# Substitutions in a nanobody directed at an F420-dependent oxidoreductase

The target is a TIGR03618 family F420-dependent PPOX class oxidoreductase from an Actinomycetes bacterium.

Target sequence: MNHLDAIDPELFNNPFATLTTLGAGGDPQMTAVWFRVEDGKILISATARRRKVKNLMADPRCSLFIFHPTTGDYCVELRGTAQVVDDADYAIADLISPRYNADFRGFDSPTDRRMGIIVTPERVIVTDVRAH

Its binding site combines a stretch rich in arginine and lysine, a hydrophobic patch and a polar loop. The binder is a 119-residue nanobody (VHH), numbered sequentially and not by an antibody scheme.

Starting nanobody sequence: QVQLAETGGGLVQPGGARTLSCAASESISIFERVGWYRQAPGKPRELVAEIYSDGEINYGDSLKGRFTISRDNAANTVNLQMNNLAPEDTALYYCNADNDSSFPPAKYWGQGTQVTVSS

Backbone model:
């Protein structure tokens, strides 16, 4: 099942999403992220030292929140789980970066370890206030 | 603009001790992570120690026990206590800070402070 089919595709024209992850004791962390929609999943790139990566390795539950880029009356929460994978060859990062005219290699020091975060949506919550 | 400044470097005898201090132009508490790195001539930059906002600490390989990182929020510094120094510890030591809430990740580097252990 592709949970993203219920979403106005224009939503994903917003270049930014808010990712919520869970730390120790369920302590939530919320950060803005670059992302790419790929085959019904959401791809995110972060280095292994980032709190969001450590959180997801311990507890894969997460949520993504996105406002529609042109109206605040439409927004979506994607609830799901994330798989964290090694991205030493920047394969996932290179799928994401073209939209942002960027290269993740330029952000990384020799001590950084690039990771891919693959979010599988399990529940979609659409708020569409304009429809009324 | 955040600025980081390292102090405490200099010449030290083998077996000696040094405390390096990293000061920030902003409150150090805004960073998710602060770390110390070093680079010896002809070698890549390597992690020495890092401290996270929740108190988690990691050390580079074989440095635990000799080196101690601590955060002093009142002084607005992150300190690296180095003990039992050897010539292999000779390097330029850098302070680095990350803000996990920004994208692309905001990384701030100091200019570095030289530690030289006489042979």
């Amino acid at each position: 099942m592709n949970h993203l089919d219920a979403i106005d595709p224009e939503l994903f024209n917003n270049p930014f999403a808010t990712l919520t992850t869970l730390g120790a004791g369920g302590d939530p962390q919320m950060t803005a992220v670059w992302f790419r929609v790929e085959d019904g999943k959401i791809l995110i790139s972060a280095t292994a030292r980032r709190r969001k990566v450590k959180n997801l390795m311990a507890d894969p539950r997460c949520s993504l929140f996105i406002f529609h880029p042109t109206t605040g009356d439409y927004c979506v929460e994607l609830r799901g789980t994330a798989q964290v994978v090694d991205d030493a060859d920047y394969a996932i990062a290179d799928l994401i970066s073209p939209r942002y005219n960027a290269d993740f290699r330029g952000f990384d020091s020799p001590t950084d370890r690039r990771m891919g975060i693959i979010v599988t949506p399990e529940r979609v919550i659409v708020t569409d206030v304009r429809a009324h | 603009q955040v600025q980081l400044a390292e102090t405490g470097g200099g010449l030290v005898q083998p077996g000696g001790a040094r405390t390096l201090s990293c000061a920030a132009s902003e409150s150090i508490s805004i960073f998710e992570r602060v770390g110390w790195y070093r680079q010896a001539p002809g070698k890549p930059r390597e992690l020495v120690a890092e401290i996270y906002s929740d108190g988690e600490i990691n050390y580079g390989d074989s440095l635990k026990g000799r080196f101690t990182i601590s955060r002093d929020n009142a002084a607005n510094t992150v300190n690296l206590q180095m003990n039992n120094l050897a010539p292999e510890d000779t390097a330029l030591y850098y302070c680095n800070a990350d803000n996990d809430s920004s994208f692309p990740p905001a990384k701030y580097w100091g200019q570095g402070t030289q530690v030289t252990v006489s042979s």

The target's basic stretch comprises Arg49, Arg50, Arg51, Lys52 and Lys54. Its hydrophobic patch includes Phe16, Ala32, Val33, Trp34 and Phe107, and its polar loop spans Asp108 to Asp112.

All structures and binding outcomes described here come from computation, not measurement. Each mutant is built on and compared with the best design so far, called the template.

## CDR3 and the edges of the basic stretch

The first mutant changes binder serine 101 to histidine, and predicted affinity is essentially unchanged. In CDR3, Ser101 only grazes target Thr31 and Arg50. Histidine rests against target Thr31 and hydrogen-bonds to the Met30 backbone, but neighboring binder Asp100 loses its packing with target Arg50 and its backbone hydrogen bond to Lys52. Gains and losses may cancel, and the starting design remains the template.

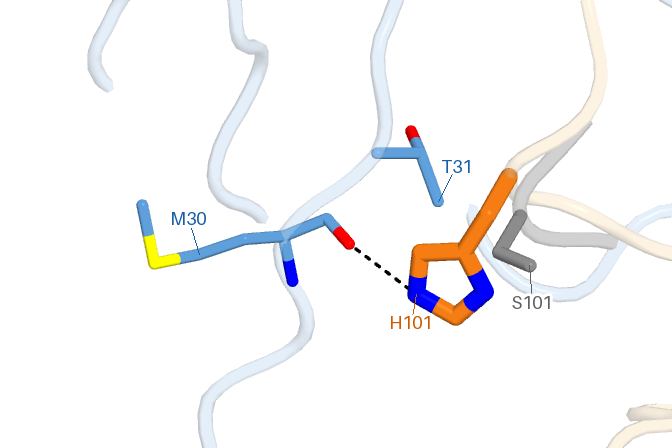
Binder serine 101 to histidine beside target Met30 and Thr31, with the old side chain gray, the new one orange and target residues blue. These views use one predicted model apiece and draw its polar contacts as dashes; the text counts only contacts that most of the models share.

Changing binder glutamate 32 to lysine, in CDR1, decreases predicted affinity. The glutamate lies against target Arg51 and forms a salt bridge with it, whereas the mutant cannot be placed reliably on the target. Charge reversal probably turns attraction into repulsion.

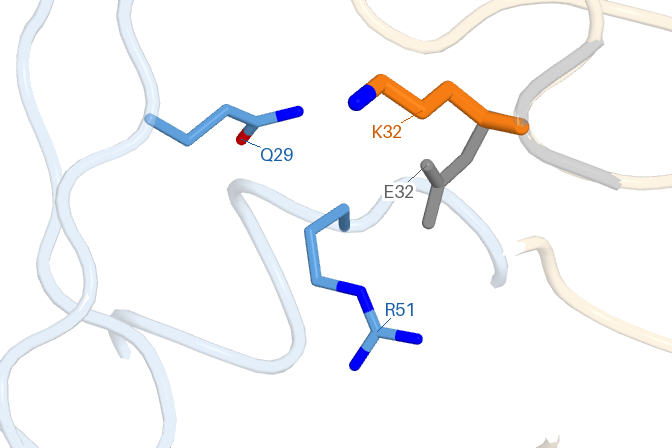
Binder glutamate 32 to lysine, overlaid on the template pose, with target Gln29 and Arg51.

The next mutant combines binder glutamate 56 to tryptophan, serine 101 to isoleucine and proline 105 to tryptophan. Predicted affinity decreases, and no dependable binding mode emerges. In the template, Glu56 of CDR2 forms salt bridges with target Arg51 and Lys54, while the two CDR3 residues make only glancing contact. Lost charge pairing or added bulk could be responsible, but their effects cannot be separated.

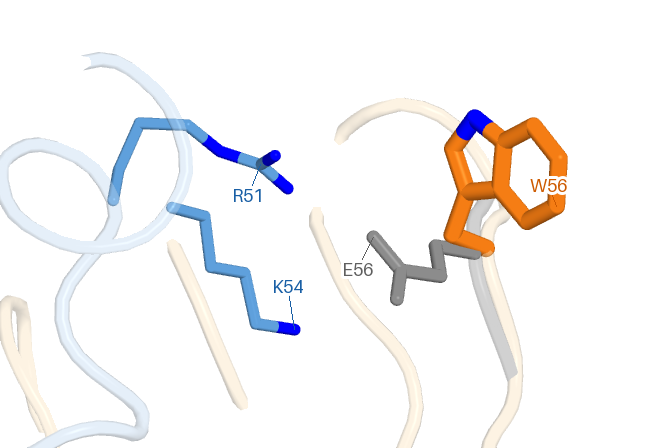
Binder glutamate 56 to tryptophan, overlaid on the template pose, with target Arg51 and Lys54.

## CDR2 against target Arg49 and Lys54

With binder tyrosine 52 changed to leucine, predicted affinity decreases. The tyrosine packs against target Arg49 and Lys54, hydrogen-bonding to Lys54 and to the Arg49 backbone. Leucine is hydrophobic but has neither ring nor hydroxyl, which may be why this mutant's placement is uncertain.

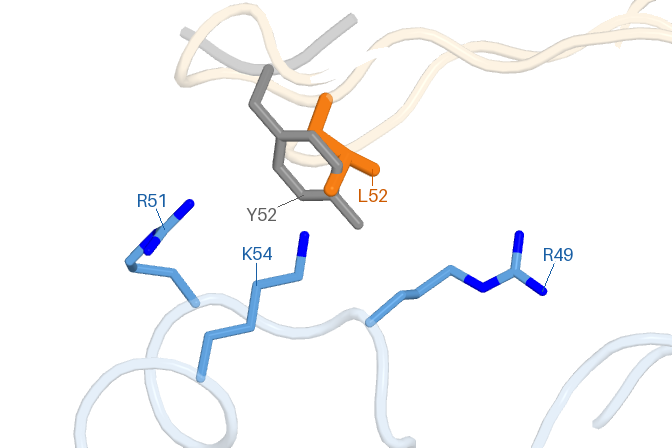
Binder tyrosine 52 to leucine, with target Arg49, Arg51 and Lys54.

Binder tyrosine 52 to asparagine also decreases predicted affinity and leaves the complex poorly defined. Asparagine can form hydrogen bonds, but is probably too short to reproduce the tyrosine's contacts.

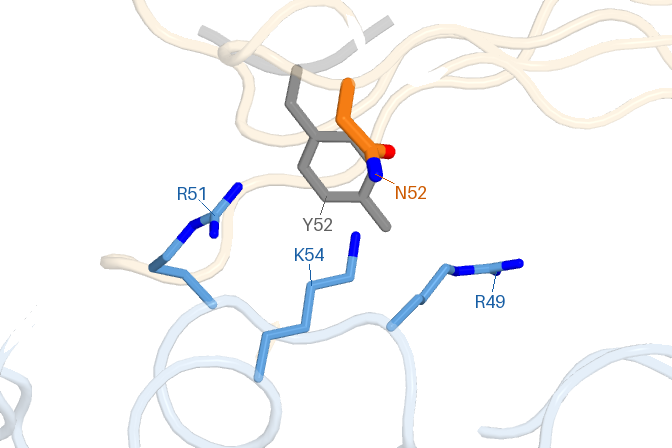
Binder tyrosine 52 to asparagine, near target Arg49, Arg51 and Lys54.

For binder tyrosine 52 to lysine, predicted affinity again decreases, with no reliable arrangement to inspect. Lysine has greater reach, but replaces a flat ring with a flexible, positive chain beside an already positive surface.

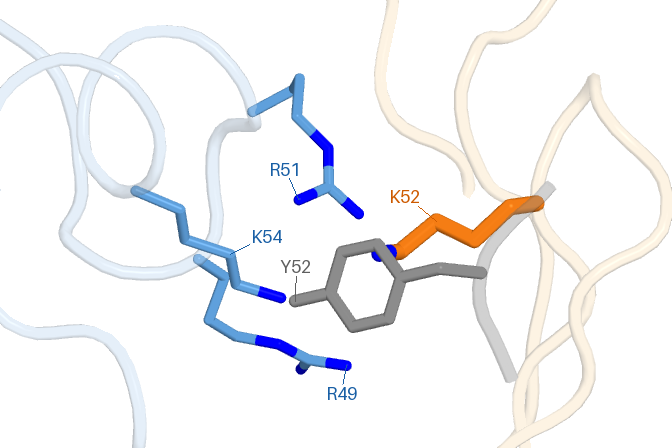
Binder tyrosine 52 to lysine, alongside target Arg49, Arg51 and Lys54.

Changing binder tyrosine 52 to tryptophan leaves predicted affinity about level. The new ring lies against target Arg49 and Arg50 without the tyrosine's hydrogen bonds, and the nanobody shifts. Binder Asp54 and Asp98 gain salt bridges to target Lys54 and Arg50, respectively. Binder Arg33 leaves the like-charged target Arg49, and binder Tyr37 loses contact with target Thr111. The series suggests that a large aromatic face matters here, although the shift complicates the comparison. The template keeps tyrosine.

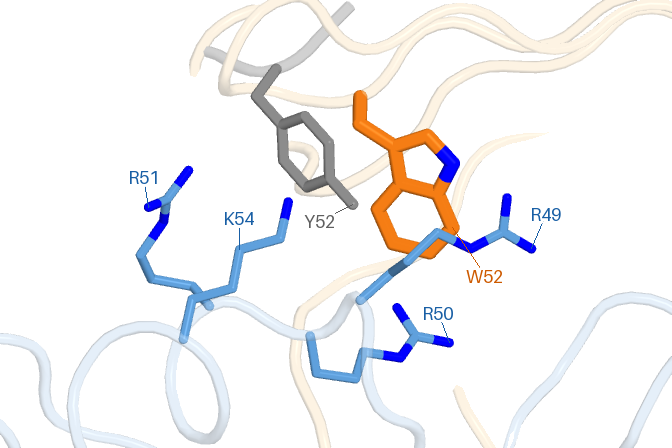
Binder tyrosine 52 to tryptophan, with target Arg49, Arg50, Arg51 and Lys54.

## CDR3 across the hydrophobic patch

One mutant joins binder asparagine 99 to leucine, phenylalanine 103 to proline and lysine 107 to glutamine. Predicted affinity increases. Where Asn99 only brushes target Arg50, Leu99 hydrogen-bonds to it through its own backbone. Pro103 keeps the phenylalanine's contacts with target Phe16, Ala32 and Trp34 and adds Val33.

Binder Gln107 retains the hydrogen bond to the target Phe107 backbone and trades a salt bridge with target Asp112 for hydrogen bonds to Asp112 and Arg49. Binder Asn96 also gains a hydrogen bond to target Arg49, and framework Trp109 settles against target Ser109. A compact ring may suit the patch, and a neutral amide may approach arginine more easily than lysine does, but no single substitution can be credited. All three enter the template.

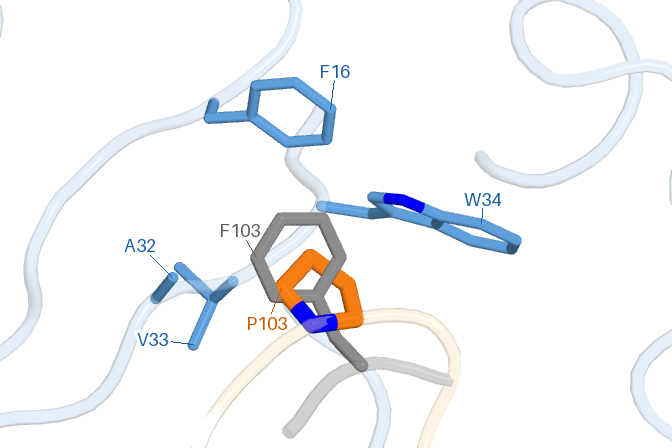
Binder phenylalanine 103 to proline, with target Phe16, Ala32, Val33 and Trp34.

Together, binder asparagine 96 to serine, leucine 99 to tyrosine and proline 104 to tyrosine decrease predicted affinity. Ser96 loses the hydrogen bond to target Arg49. The tyrosines merely preserve existing contacts, Tyr99 with target Arg50 and Tyr104 with target Trp34 and Phe107. Binder Gln107 loses its bond to the target Phe107 backbone, and binder Trp109 parts from target Ser109. The loop appears to fit less well, though the responsible substitution is unknown.

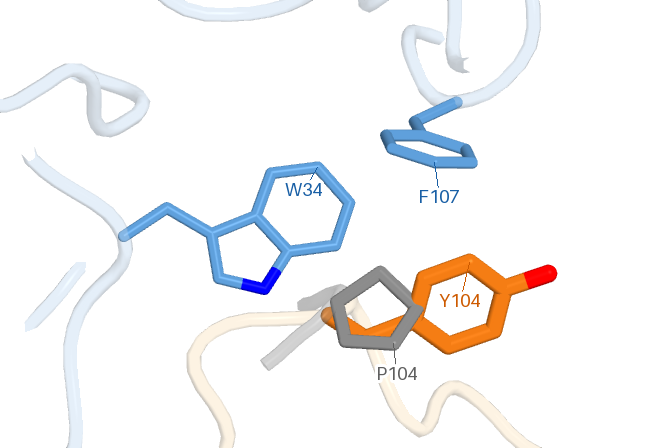
Binder proline 104 to tyrosine, with target Trp34 and Phe107.

## Contacts around the target's arginines

When binder aspartate 98 is changed to histidine, predicted affinity decreases. This CDR3 aspartate forms a salt bridge with target Arg49 and packs against Arg50, whereas histidine makes no persistent contact. The nanobody moves, binder Asn96 and Gln107 lose their hydrogen bonds to target Arg49, and Gln107 also releases the target Phe107 backbone. A salt bridge gained between binder Glu50 and target Arg49 apparently does not compensate.

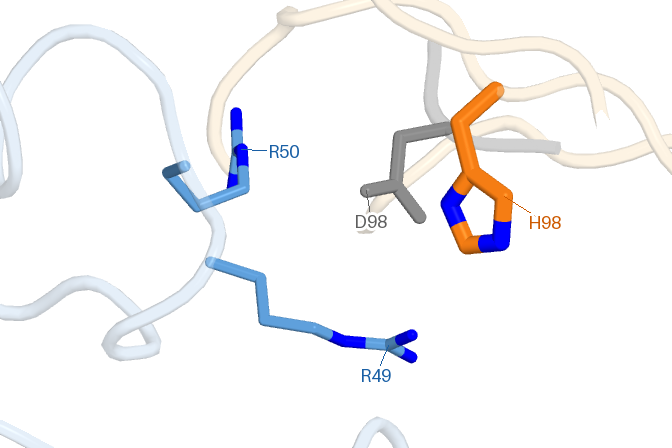
Binder aspartate 98 to histidine, with target Arg49 and Arg50.

A mutant spanning CDR1 and CDR2 carries arginine 33 to alanine, tyrosine 52 to phenylalanine and aspartate 54 to tyrosine. Its predicted affinity decreases. Ala33 removes a like charge near target Arg49 but also gives up packing there. Phe52 lacks the hydrogen bond to that residue's backbone and scarcely meets the target, while Tyr54 replaces a salt bridge to target Arg51 with packing.

Binder Glu32 and Asn96 also lose their contacts with target Arg51 and Arg49, respectively, although binder Glu50 and Asp98 gain salt bridges. The losses plausibly outweigh any relief of repulsion, but their individual costs are unresolved.

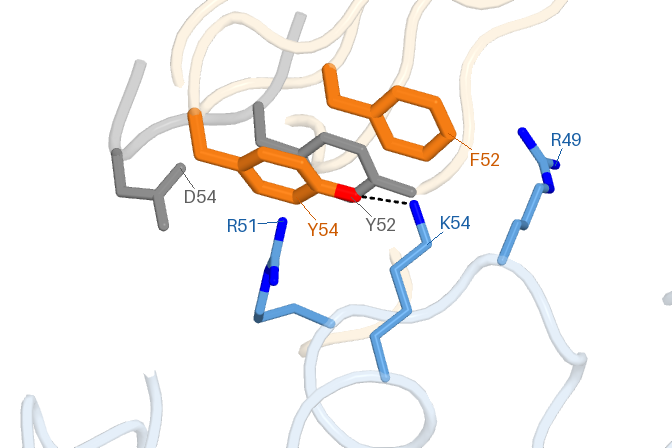
Binder aspartate 54 to tyrosine and tyrosine 52 to phenylalanine, with target Arg49, Arg51 and Lys54.

Combining binder aspartate 98 to phenylalanine, leucine 99 to proline and glutamine 107 to lysine decreases predicted affinity sharply. No trustworthy complex is obtained. Phenylalanine cannot keep the salt bridge to target Arg49, proline may disturb the backbone bond to target Arg50, and lysine returns a positive charge near Arg49. Any of these could contribute.

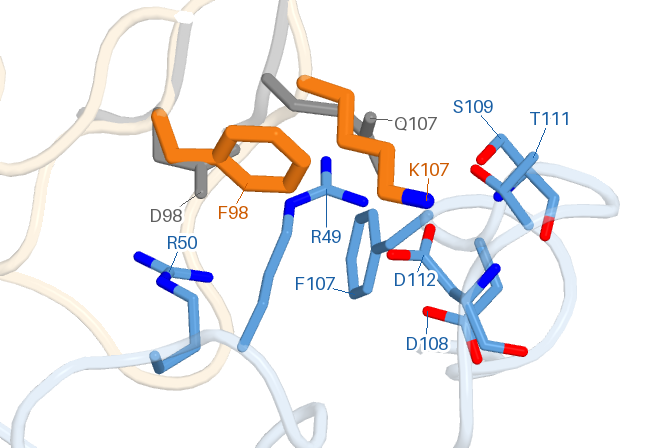
Binder glutamine 107 to lysine and aspartate 98 to phenylalanine, overlaid on the template pose, with target residues including Arg49, Arg50, Phe107 and Asp112.

## CDR3 between the patch and the basic stretch

Binder proline 103 to asparagine produces a large decrease in predicted affinity. Proline sits against target Phe16, Ala32, Val33 and Trp34, while the mutant has no well-defined placement. Because both phenylalanine and proline are accommodated here, the likely problem is burying a polar amide against a nonpolar surface.

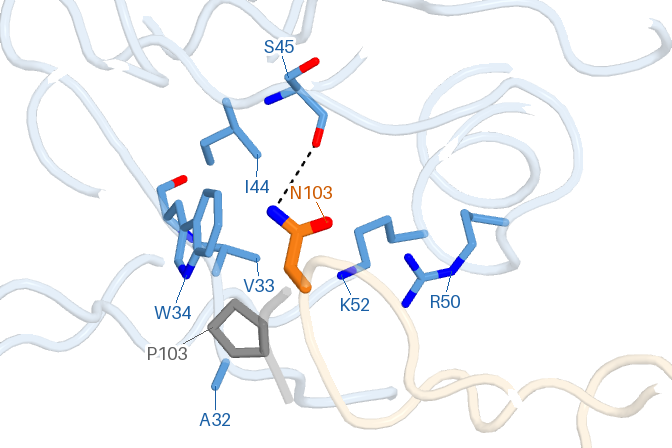
Binder proline 103 to asparagine, with target residues including Ala32, Val33 and Trp34.

Changing binder proline 105 to aspartate increases predicted affinity. The residue's packing partner switches from target Phe107 to Arg50. Binder Asp98 gains a salt bridge to that arginine, while binder Asp100 stops packing against it. An extra negative charge probably complements the basic stretch, and removing proline may let the loop adjust. This mutant becomes the template.

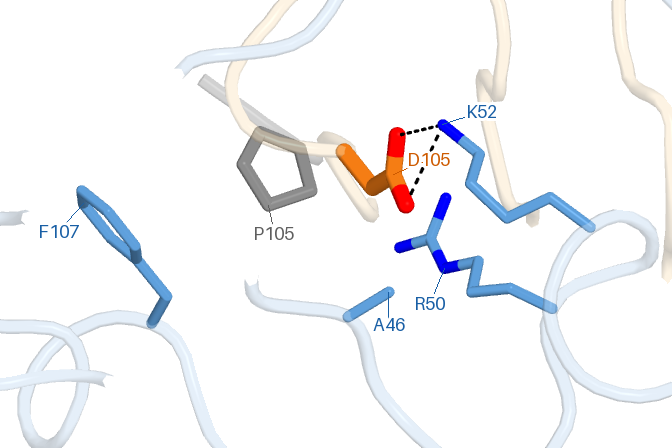
Binder proline 105 to aspartate, with target Ala46, Arg50, Lys52 and Phe107.

With binder aspartate 100 changed to alanine, predicted affinity increases. The aspartate forms a salt bridge with target Arg50 and hydrogen-bonds to Gln29 and the Arg51 backbone, whereas alanine only skims target Thr31 and Arg50. Binder Glu32 takes over the aspartate's interactions, giving up its own packing and salt bridge with target Arg51, and binder Asp98 loses its bridge to Arg50. The acids may have been competing for the same partners, so that removing one relieves crowding. Ala100 is carried forward.

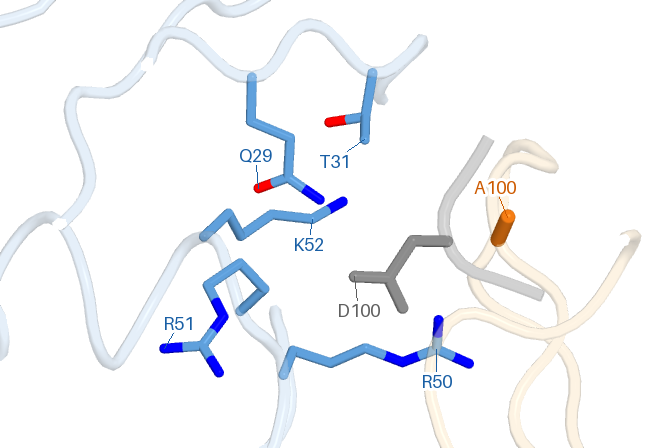
Binder aspartate 100 to alanine, with target Gln29, Thr31, Arg50, Arg51 and Lys52.

For binder aspartate 98 to glutamine, predicted affinity decreases steeply. Glutamine still lies against target Arg50 but cannot form the salt bridge to Arg49. Binder Asn96 loses its hydrogen bond to target Arg49, and binder Asp105 loses a salt bridge that the template makes with target Lys52. Binder Tyr37 swaps packing with target Thr111 for a hydrogen bond to Arg49, and the binder Ala100 backbone bonds to target Arg50. Taken with the histidine and phenylalanine mutants, this suggests that negative charge at position 98 organizes the surrounding contacts.

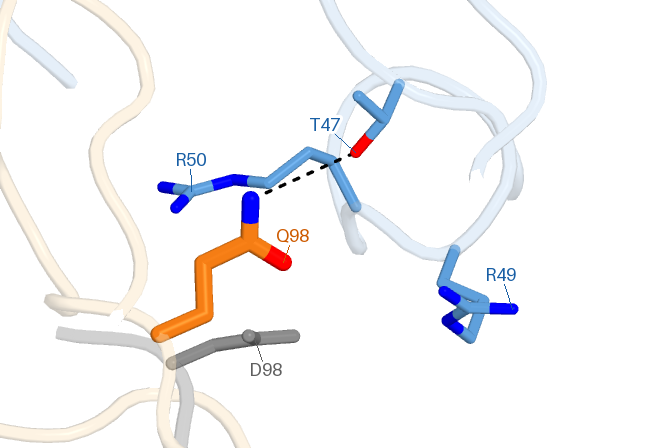
Binder aspartate 98 to glutamine, with target Thr47, Arg49 and Arg50.

## The whole interface

The best design carries asparagine 99 to leucine, aspartate 100 to alanine, phenylalanine 103 to proline, proline 105 to aspartate and lysine 107 to glutamine, all in CDR3. Its predicted affinity is far above that of the starting nanobody, and its interface is modelled with confidence.

Final nanobody sequence: QVQLAETGGGLVQPGGARTLSCAASESISIFERVGWYRQAPGKPRELVAEIYSDGEINYGDSLKGRFTISRDNAANTVNLQMNNLAPEDTALYYCNADLASSPPDAQYWGQGTQVTVSS

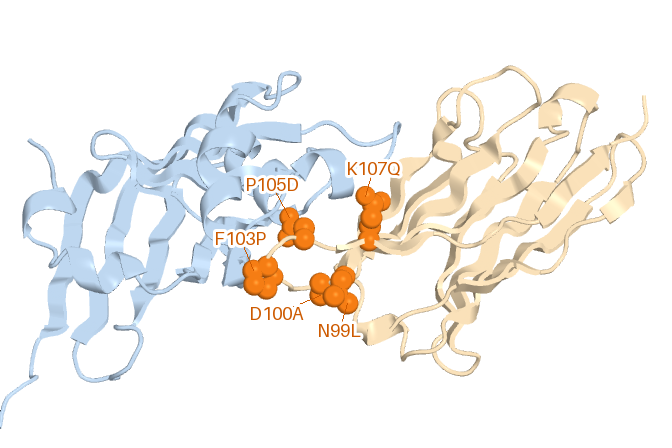
The final complex, with the target pale blue, the binder pale orange and side chains that differ from the start as orange spheres.

The predictions favor well-placed acids facing the target's basic stretch. Binder Asp98, paired with target Arg49, has the strongest support. Binder Glu32 and Asp105 engage target Arg50, with Asp105 also reaching Lys52. Binder Asp54 and Glu56 pair with target Arg51, although neither is tested alone. More acid is not always preferred, since alanine outperforms aspartate at binder position 100 when Asp105 is present.

The predictions also favor a large aromatic residue, tyrosine or tryptophan, at binder position 52, and nonpolar rings such as Pro103 and Pro104 against the hydrophobic patch. The amides of binder Asn96 and Gln107 complete the network around target Arg49, though their support comes only from combined substitutions. The changes to avoid are positive charge at binder positions 32 and 52, loss of the ring at 52, loss of the negative charge at 98, and a polar side chain such as asparagine at 103.